User: The target is an ester cyclase from unclassified Anaerolineae.

Target sequence: MSVREIAESFTKAMNSGDWEKVESFLSEDFKFMGPVPEPMSGKQWVRLSKSMLRAFPDIQYHFRIDSIEGDVVRTTTRLTGTHTGGLDLTAMGLGVIPATGISFSNPEEEGEAVVKGDKVVSLHVKSVEGSGLMGILQKIGVEVPVK

Starting minibinder sequence: SLSEEDKELFEKYEREFLRLILLYLDIIDDEDADEEDASEKLKKVMTKEQLKEMFQFFDEYFKKKGGKGKFIFKFDF

Modelled complex:
């Protein structure tokens, strides 16, 4: 498969929210890099993304290919969605936050995917202020008990 | 306006926030995991006092930005 064919199929899978298909494109040593404490494995990234899909069933990545240079695919993504499912913040002691019905639209994030063979081996997203999960929480207005 | 120190601390707390979520997801995916063990592992990353500080920081940070879609944190520990 060409780099373009892999990138186009990966993009289609991302934009359809088909995380089983997305995972099928990831190499065993895949790393997601960006506003994360450490590079995430494919398993961690897919698991987090499925958790997001449960909270925001209509989540859209608006993932697109901007250019391809050798093995490097330059990308743009922009998260949008509506809080119509449970948002599990149990890790924070908040339990599952019930749906608010509030929609969010994050700013665009630039990224780079590296394709080797038939697999995506890395995805690096340049975080911008107002993006990511914290950006989503800020937009939907999650109430967190204080004292 | 926000200081460089505020932005650096925001990024630090954002990473800690995500670390806790990823740890939790790993724990609940483990068939051998015990809920009490999960609570102890999460407390090793952030205590309840540290969580309170983090949420208070986020609340103040977003107020300084003039927050739309209010990000309101209420602690009840």
């Amino acid at each position: 498969m060409s780099v373009r064919e892999i990138a186009e199929s990966f993009t289609k899978a991302m934009n359809s929210g088909d995380w089983e298909k997305v995972e099928s494109f990831l190499s065993e040593d895949f790393k997601f890099m960006g506003p994360v404490p450490e590079p995430m494995s494919g398993k961690q990234w897919v698991r987090l993304s499925k958790s997001m899909l449960r909270a925001f069933p209509d989540i859209q990545y608006h993932f697109r290919i901007d250019s391809i240079e050798g093995d490097v695919v330059r990308t743009t993504t922009r998260l949008t969605g509506t809080h119509t499912g449970g948002l599990d913040l149990t890790a924070m002691g908040l339990g599952v936050i019930p749906a608010t019905g509030i929609s969010f639209s994050n700013p665009e994030e630039e990224g780079e995917a590296v394709v080797k063979g038939d697999k995506v081996v890395s995805l690096h997203v340049k975080s911008v202020e107002g993006s990511g999960l914290m950006g989503i929480l800020q937009k939907i207005g999650v109430e967190v008990p204080v004292k | 306006s926000l200081s460089e120190e505020d932005k650096e601390l925001f990024e630090k707390y954002e990473r800690e926030f995500l670390r806790l979520i990823l740890l939790y997801l790993d724990i609940i995916d483990d068939e051998d995991a015990d809920e009490e063990d999960a609570s102890e592992k999460l407390k090793k990353v952030m205590t309840k006092e540290q969580l309170k500080e983090m949420f208070q920081f986020f609340d103040e940070y977003f107020k300084k930005k003039g927050g739309k879609g209010k990000f309101i944190f209420k602690f009840d520990f």

All structures and binding effects here are inferred by computation, not observed in experiments.

Should I expect the binder swaps Y24V, F58T, K68T and F75Y to boost binding?

Expert: No, expect a steep decline, so the starting design remains the baseline. There, Y24 hydrogen-bonds to the target's D88, F58 rests on its M134, K68's backbone bonds to its Q138, and F75 meets its V146. The variant cannot be placed reliably on the target. Losing aromatic bulk at 24 and 58 may matter, but no swap is isolated.

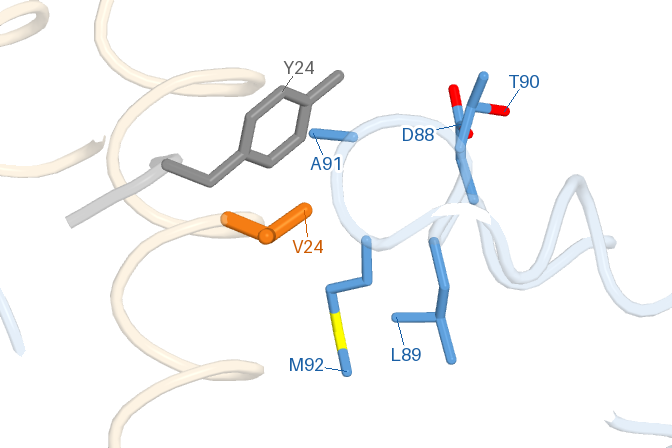
Y24V is shown near target residues D88, T90 and A91, with the old side chain gray, the new one orange and target residues blue. The close-ups each come from a single predicted structure, whose polar contacts are dashed; the description keeps to bonds found in a majority of the models.

User: Do L22I and D76Y undermine what the baseline already does well?

Expert: No, they are predicted to build on it, and this design becomes the baseline. In helix 1, I22 keeps the target's M40 and trades L48 for Q44, which also gains a hydrogen bond from the binder's D26. In the terminal loop, D76 touches only the target's P145, whereas Y76 lies along E143 to P145 and forms backbone bonds with V144 and V146. The binder's I72 loses its backbone bond to V144. Either swap could account for the gain.

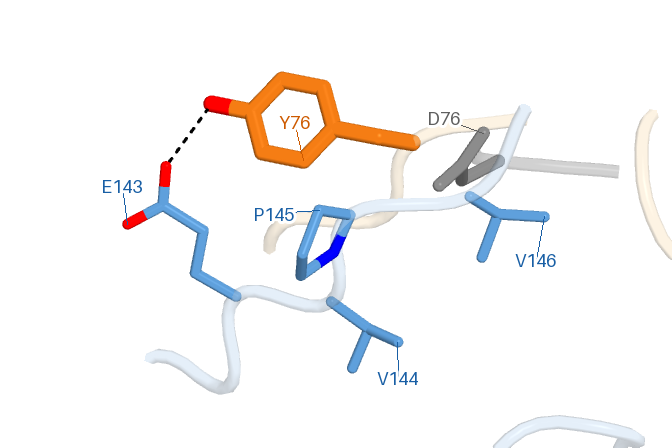
D76Y is shown beside target residues E143 to V146, with the old binder laid onto the new pose.

User: Explain what F10M, D26Q, F62M and Y76F do to binding.

Expert: They are predicted to impair it severely, so I keep the baseline. No dependable pose emerges to show new contacts. The swaps remove the F10 and F62 rings from the target's M134, the charge pairing D26 with its R47, and the hydroxyl of Y76. Their separate effects are unknown.

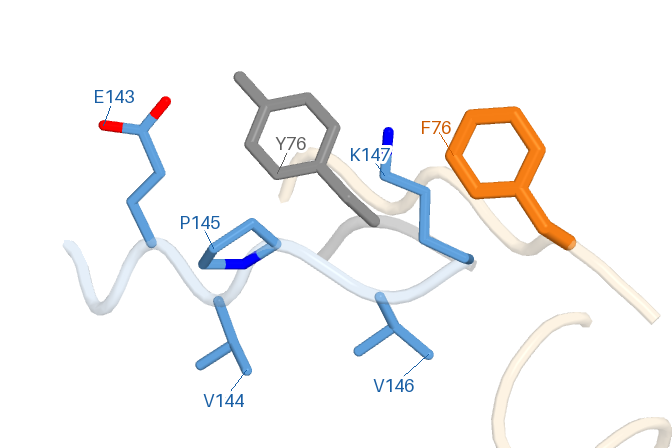
Y76F is shown near target residues E143 to K147, with the variant laid onto the earlier pose.

User: Does L25Q improve binding to the target?

Expert: Yes, the prediction improves, and Q25 joins the baseline. In helix 1, L25 sits against the target's R47, L48 and S51. Glutamine keeps R47, leaves L48 and hydrogen-bonds to S51, so its amide probably suits this partly polar patch better. Elsewhere, the binder's K74 gains a salt bridge to the target's E143, while Y24 loses its bond to D88.

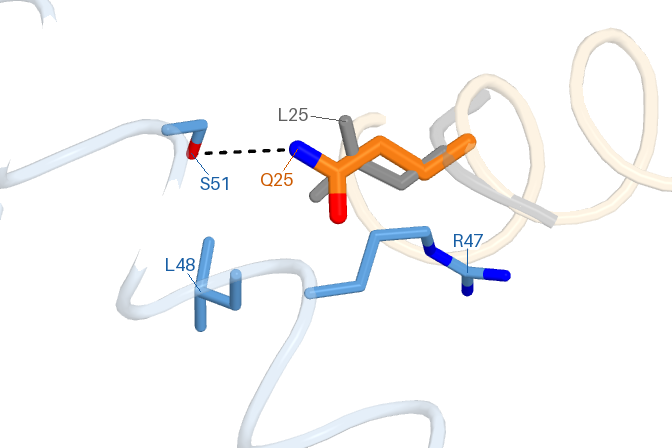
L25Q is shown with target residues R47, L48 and S51.

User: Should I expect F75L to boost binding?

Expert: No, expect essentially no change, so F75 stays. This binder strand position moves from the target's V146 to its V144. Both partners are hydrophobic, which may be why leucine serves about as well as the ring.

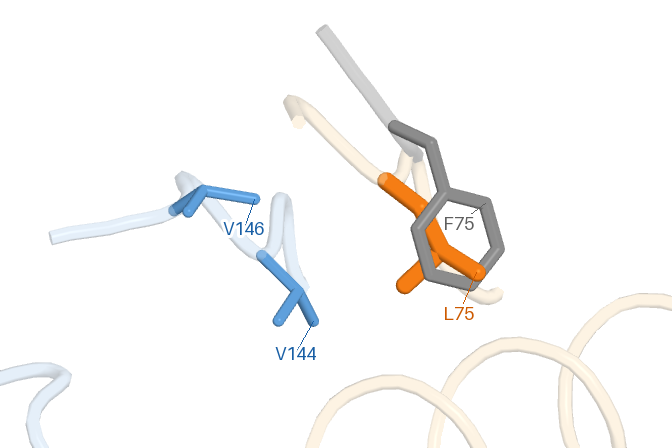
F75L is shown with target residues V144 and V146.

User: Do K52R and Y76L undermine the baseline's strengths?

Expert: No, the design is predicted to keep pace, though without replacing the baseline. In helix 3, K52 touches the target's V146 and bonds to the backbone of its K147, while R52 only grazes V146. L76 keeps the target's P145 but loses the backbone bond to V146. The lost bonds appear dispensable.

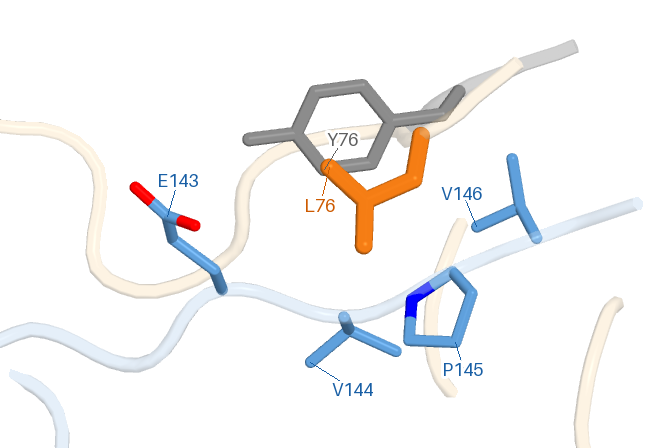
Y76L is shown beside target residues E143 to V146.

User: Explain what E14F does to binding.

Expert: It sharply impairs predicted binding and is dropped. Both side chains meet the target's M134 from helix 1. Elsewhere, the binder gains contacts with the target's V36 backbone and L94, but loses K74's salt bridge to E143 and Y76's contact with P145. These shifts hardly explain so large a fall. Perhaps the rigid ring fits poorly, or the glutamate's charge matters.

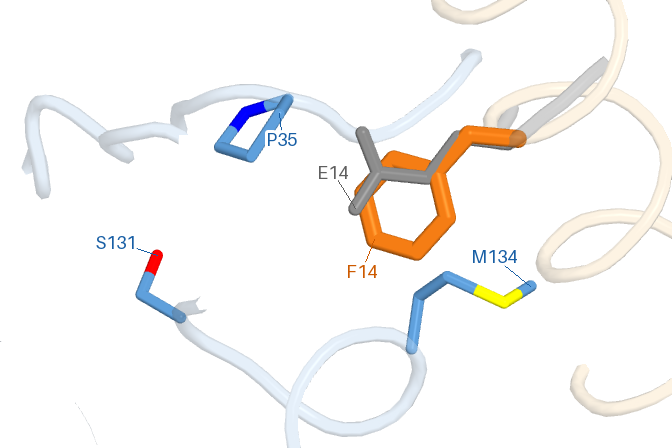
E14F is shown with target residues P35, S131 and M134.

User: Do R15K and Y76L improve binding?

Expert: No, the prediction is roughly neutral, and the baseline holds. In helix 1, K15 lies against the target's V36 and P37 just as arginine does, plausibly through its similarly long aliphatic stem. L76 has no lasting target contact, and the binder's F55, K74 and F75 lose contacts with the target's V144 or V146, at little apparent cost.

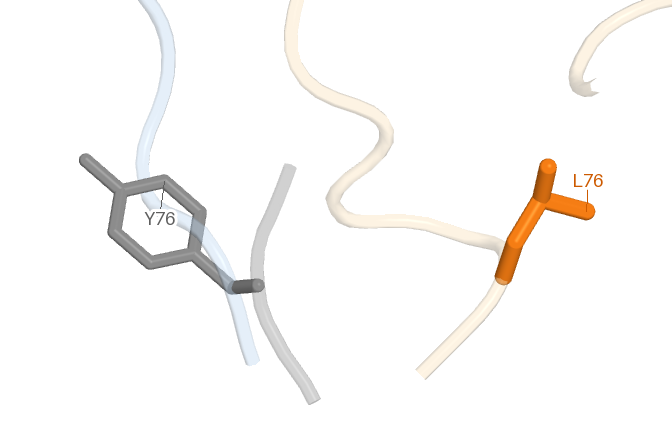
Y76L is shown with the old binder laid onto the new pose and no target residue close enough to draw.

User: Should I expect L51V and Y76L to boost binding?

Expert: No, expect about the same binding, so neither is kept. In helix 3, the smaller V51 still reaches the target's M92, and L76 holds its P145 without the backbone bond to V146. The binder's F55 adds the target's L94. The hydrophobic contacts largely survive, which fits the outcome.

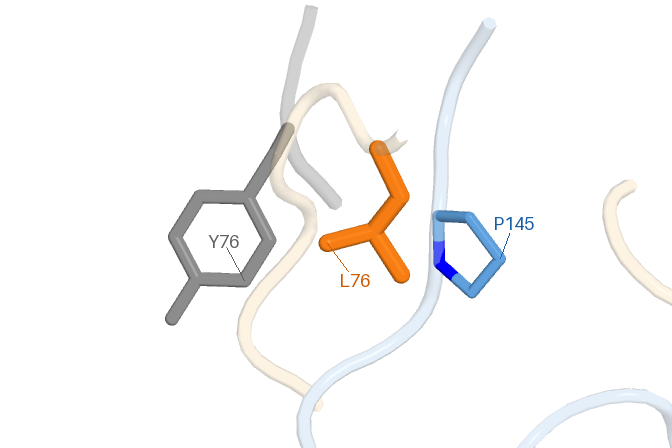
Y76L is shown beside target residue P145, with the old binder laid onto the new pose.

User: Do D26N, L51F, I72F and F75W undermine the baseline?

Expert: Yes, they are predicted to undermine it badly, and I discard them. N26 has only a hydrogen bond to the target's R47, where D26 has a salt bridge plus a bond to Q44. F51 still meets the target's M92, but the binder's I21 loses it. F72 keeps its backbone bond to the target's V142 and adds E143, while W75 only brushes V146. Lost charge or added bulk could be responsible.

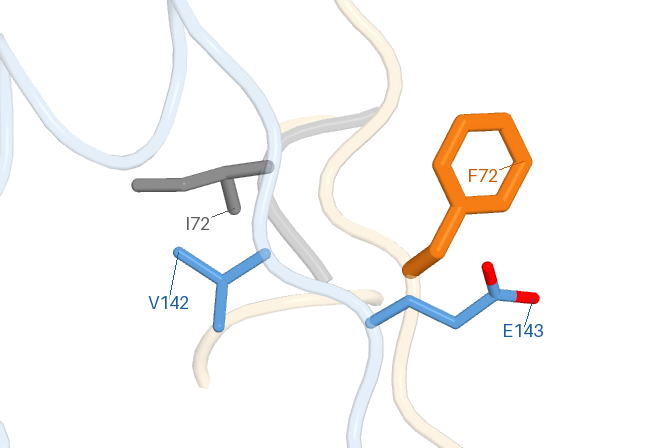
I72F is shown with target residues V142 and E143, with the old binder laid onto the new pose.

User: Explain what F17W and I72L do to binding.

Expert: They impair binding in the prediction, so the baseline stands. In helix 1, W17 meets the same target residues as F17: M92, L133, M134 and L137. L72 loses the backbone bond to the target's V142, and the binder's L42 leaves the target's A91. Tryptophan may crowd its site, or leucine may suit a strand less than β-branched isoleucine.

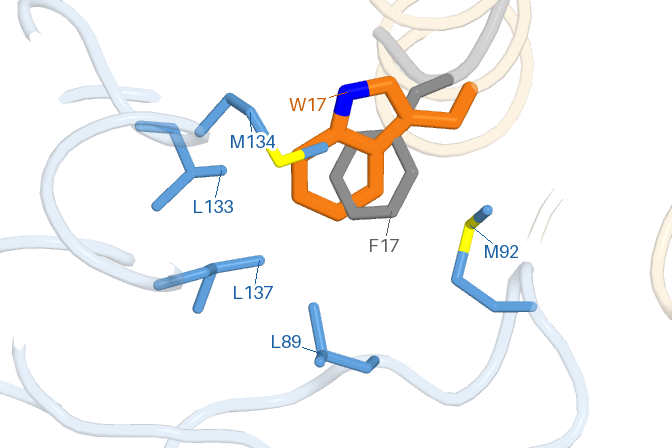
F17W is shown among target residues L89, M92, L133, M134 and L137.

User: Do R15K, K65A, I72T and Y76E improve binding?

Expert: No, they are predicted to be roughly neutral and are not carried forward. K15 keeps the target's V36 and P37, while A65, in helix 3, gives up the salt bridge to its E129. T72 and E76 lose their backbone bonds to the target's strand, though E76 touches V146. That salt bridge seems inessential, unless another swap compensates.

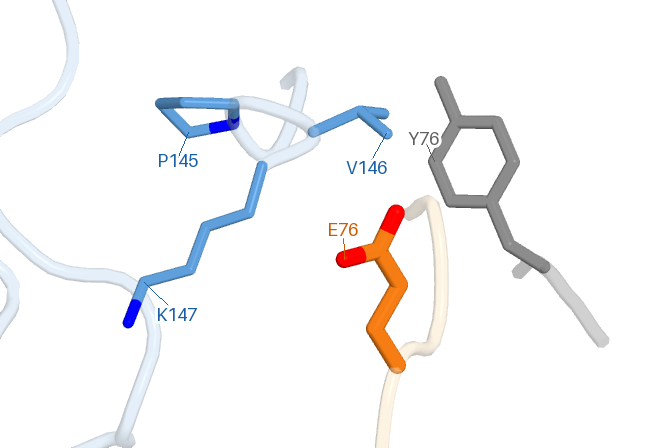
Y76E is shown near target residues P145 to K147, with the old binder laid onto the new pose.

User: Should I expect K52R alone to boost binding?

Expert: No, expect no real change, and K52 stays. Arginine keeps the positive charge but loses lysine's contacts with the target's V146 and K147. This suggests that position 52 contributes little.

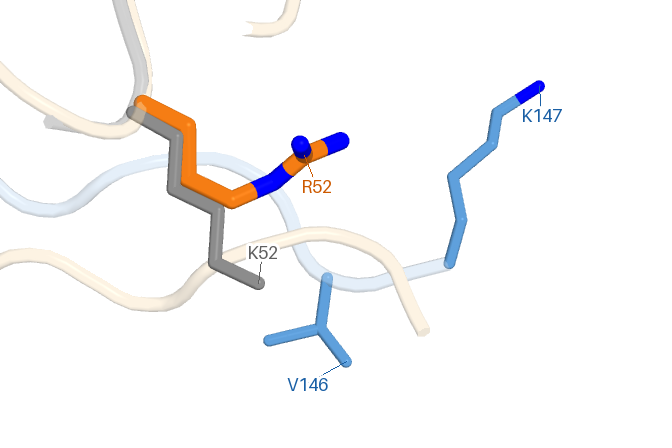
K52R is shown with target residues V146 and K147.

User: Do E35A, K65P, K74R and F75L undermine the baseline?

Expert: No, predicted binding keeps pace, and the baseline is unchanged. In helix 2, A35 retains only a faint touch of the target's T90, and P65 loses its E129 altogether. R74 preserves the salt bridge to the target's E143 and the backbone bond to V144, while L75 stays on V146. The strand swaps conserve chemistry, and the lost contacts look peripheral.

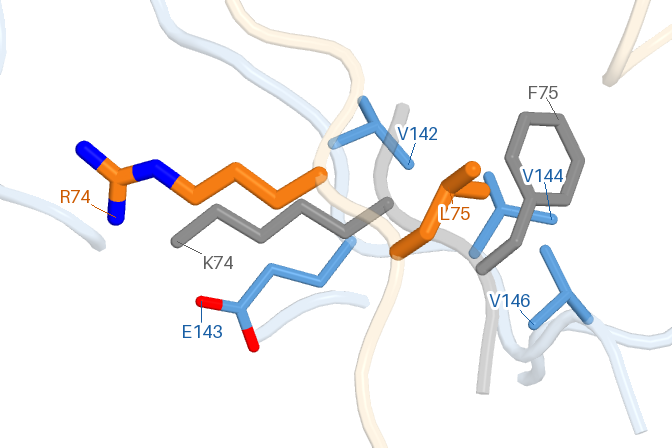
K74R and F75L are shown along target residues V142, E143, V144 and V146.

User: Explain what R15V and Q25Y do to binding.

Expert: They are expected to impair it, so both are rejected. The short V15 keeps the target's P37 but no longer reaches V36. Y25 retains the target's R47 and the hydrogen bond to S51. Lost reach or charge at 15, or extra bulk at 25, might explain the decline.

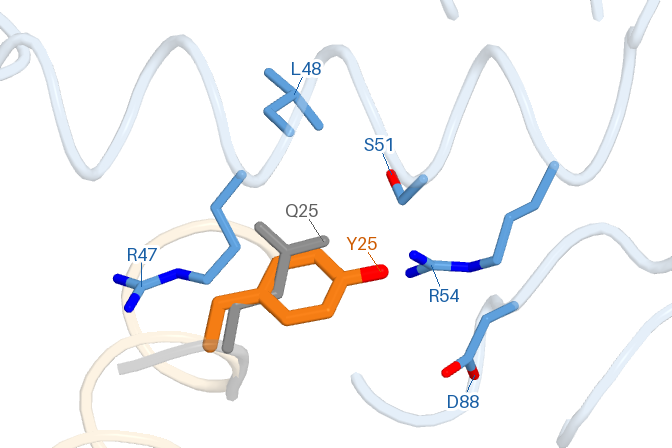
Q25Y is shown with target residues R47, L48, S51, R54 and D88.

User: Do E14M, F17H, D29M and F73L improve binding?

Expert: No, they make predicted binding far worse, and the baseline stays. The variant has no trustworthy pose. In the baseline, E14 meets the target's M134, F17 sits among its hydrophobic residues, D29 pairs with its K43 and R47, and F73 touches its V144. A polar histidine at 17 and an uncharged 29 are plausible liabilities, but neither is tested alone.

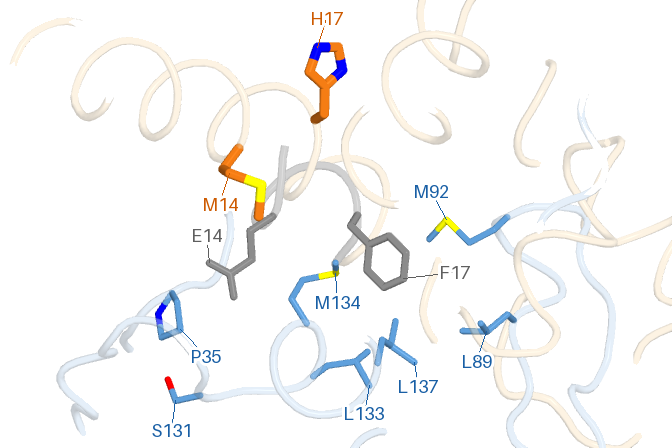
E14M and F17H are shown near target residues M92, L133, M134 and L137, with the variant laid onto the earlier pose.

User: Should I expect G67T to boost binding?

Expert: No, expect no appreciable change, so G67 remains. This loop glycine has no lasting target contact, and threonine only skims the target's Q138, probably too lightly to matter.

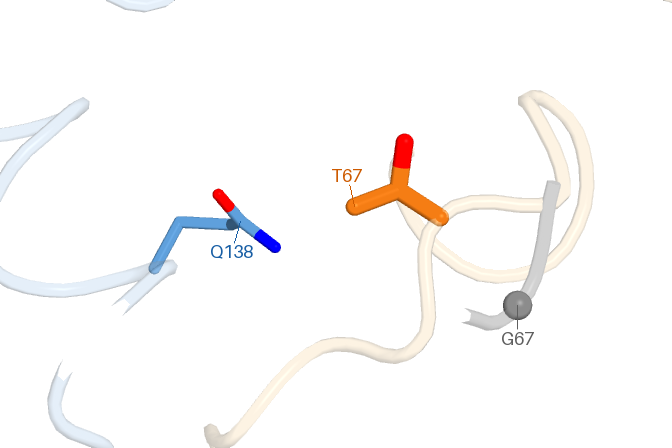
G67T is shown near target residue Q138.

User: Do the binder swaps K43R, I72T, F73V and Y76L undermine the baseline?

Expert: No, they are predicted to build on it, and all four enter the baseline. In helix 2, R43 hydrogen-bonds to the backbone of the target's A91, where lysine has no stable contact. T72 keeps the backbone bond to the target's V142 and adds V144, V73 shifts from V144 to V146, and L76 keeps P145 but loses its backbone bond. The binder's F17 also gains the target's L89. β-branched threonine and valine may favor strand pairing, but I72T and Y76L also appear in neutral designs, and no swap earns sole credit.

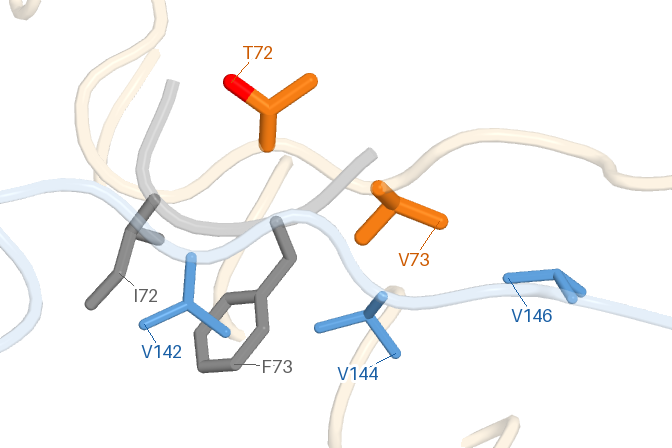
I72T and F73V are shown with target residues V142, V144 and V146, with the old binder laid onto the new pose.

User: Which design is best overall, and what does this target want?

Expert: The best carries L22I, L25Q, K43R, I72T, F73V and Y76L. Its modelled interface is confident, and its predicted binding is far better than the start's.

Final sequence: SLSEEDKELFEKYEREFLRLIILYQDIIDDEDADEEDASEKLRKVMTKEQLKEMFQFFDEYFKKKGGKGKFTVKFLF

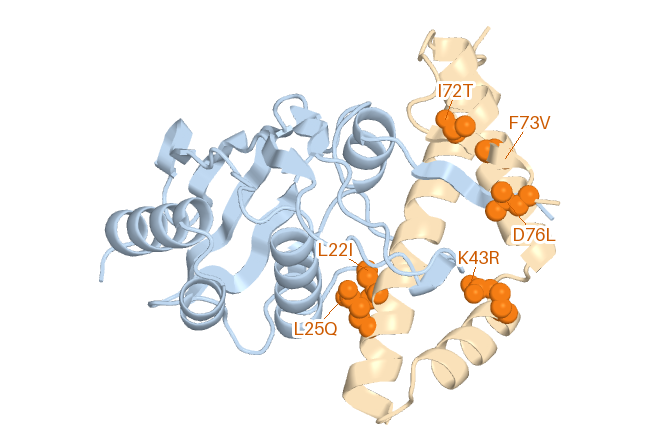
The final complex is shown with the target pale blue, the binder pale orange and side chains that differ from the start as orange spheres.

The predictions favor hydrophobic cover for the target's M92, M134 and L137, centered on the binder's F17 and supported by F10, F55, F58, F62 and F71. Along helix 1, they favor a long side chain at 15 against the target's V36 and P37, glutamine at 25 for its S51, and aspartates at 26 and 29 for its R47. Arginine at binder position 43 reaches the target's A91 backbone.

They also favor a binder strand whose backbone pairs with the target's V142 to V146, with β-branched residues at 72 and 73, a positive residue at 74 and phenylalanine or leucine at 75. Binder positions 52, 65, 67 and 76 appear tolerant.

The clearest swap to avoid is E14F. Replacing F17 or Y24, removing the rings around the target's M134, and neutralizing D26 or D29 also look risky, though that evidence comes only from combined swaps.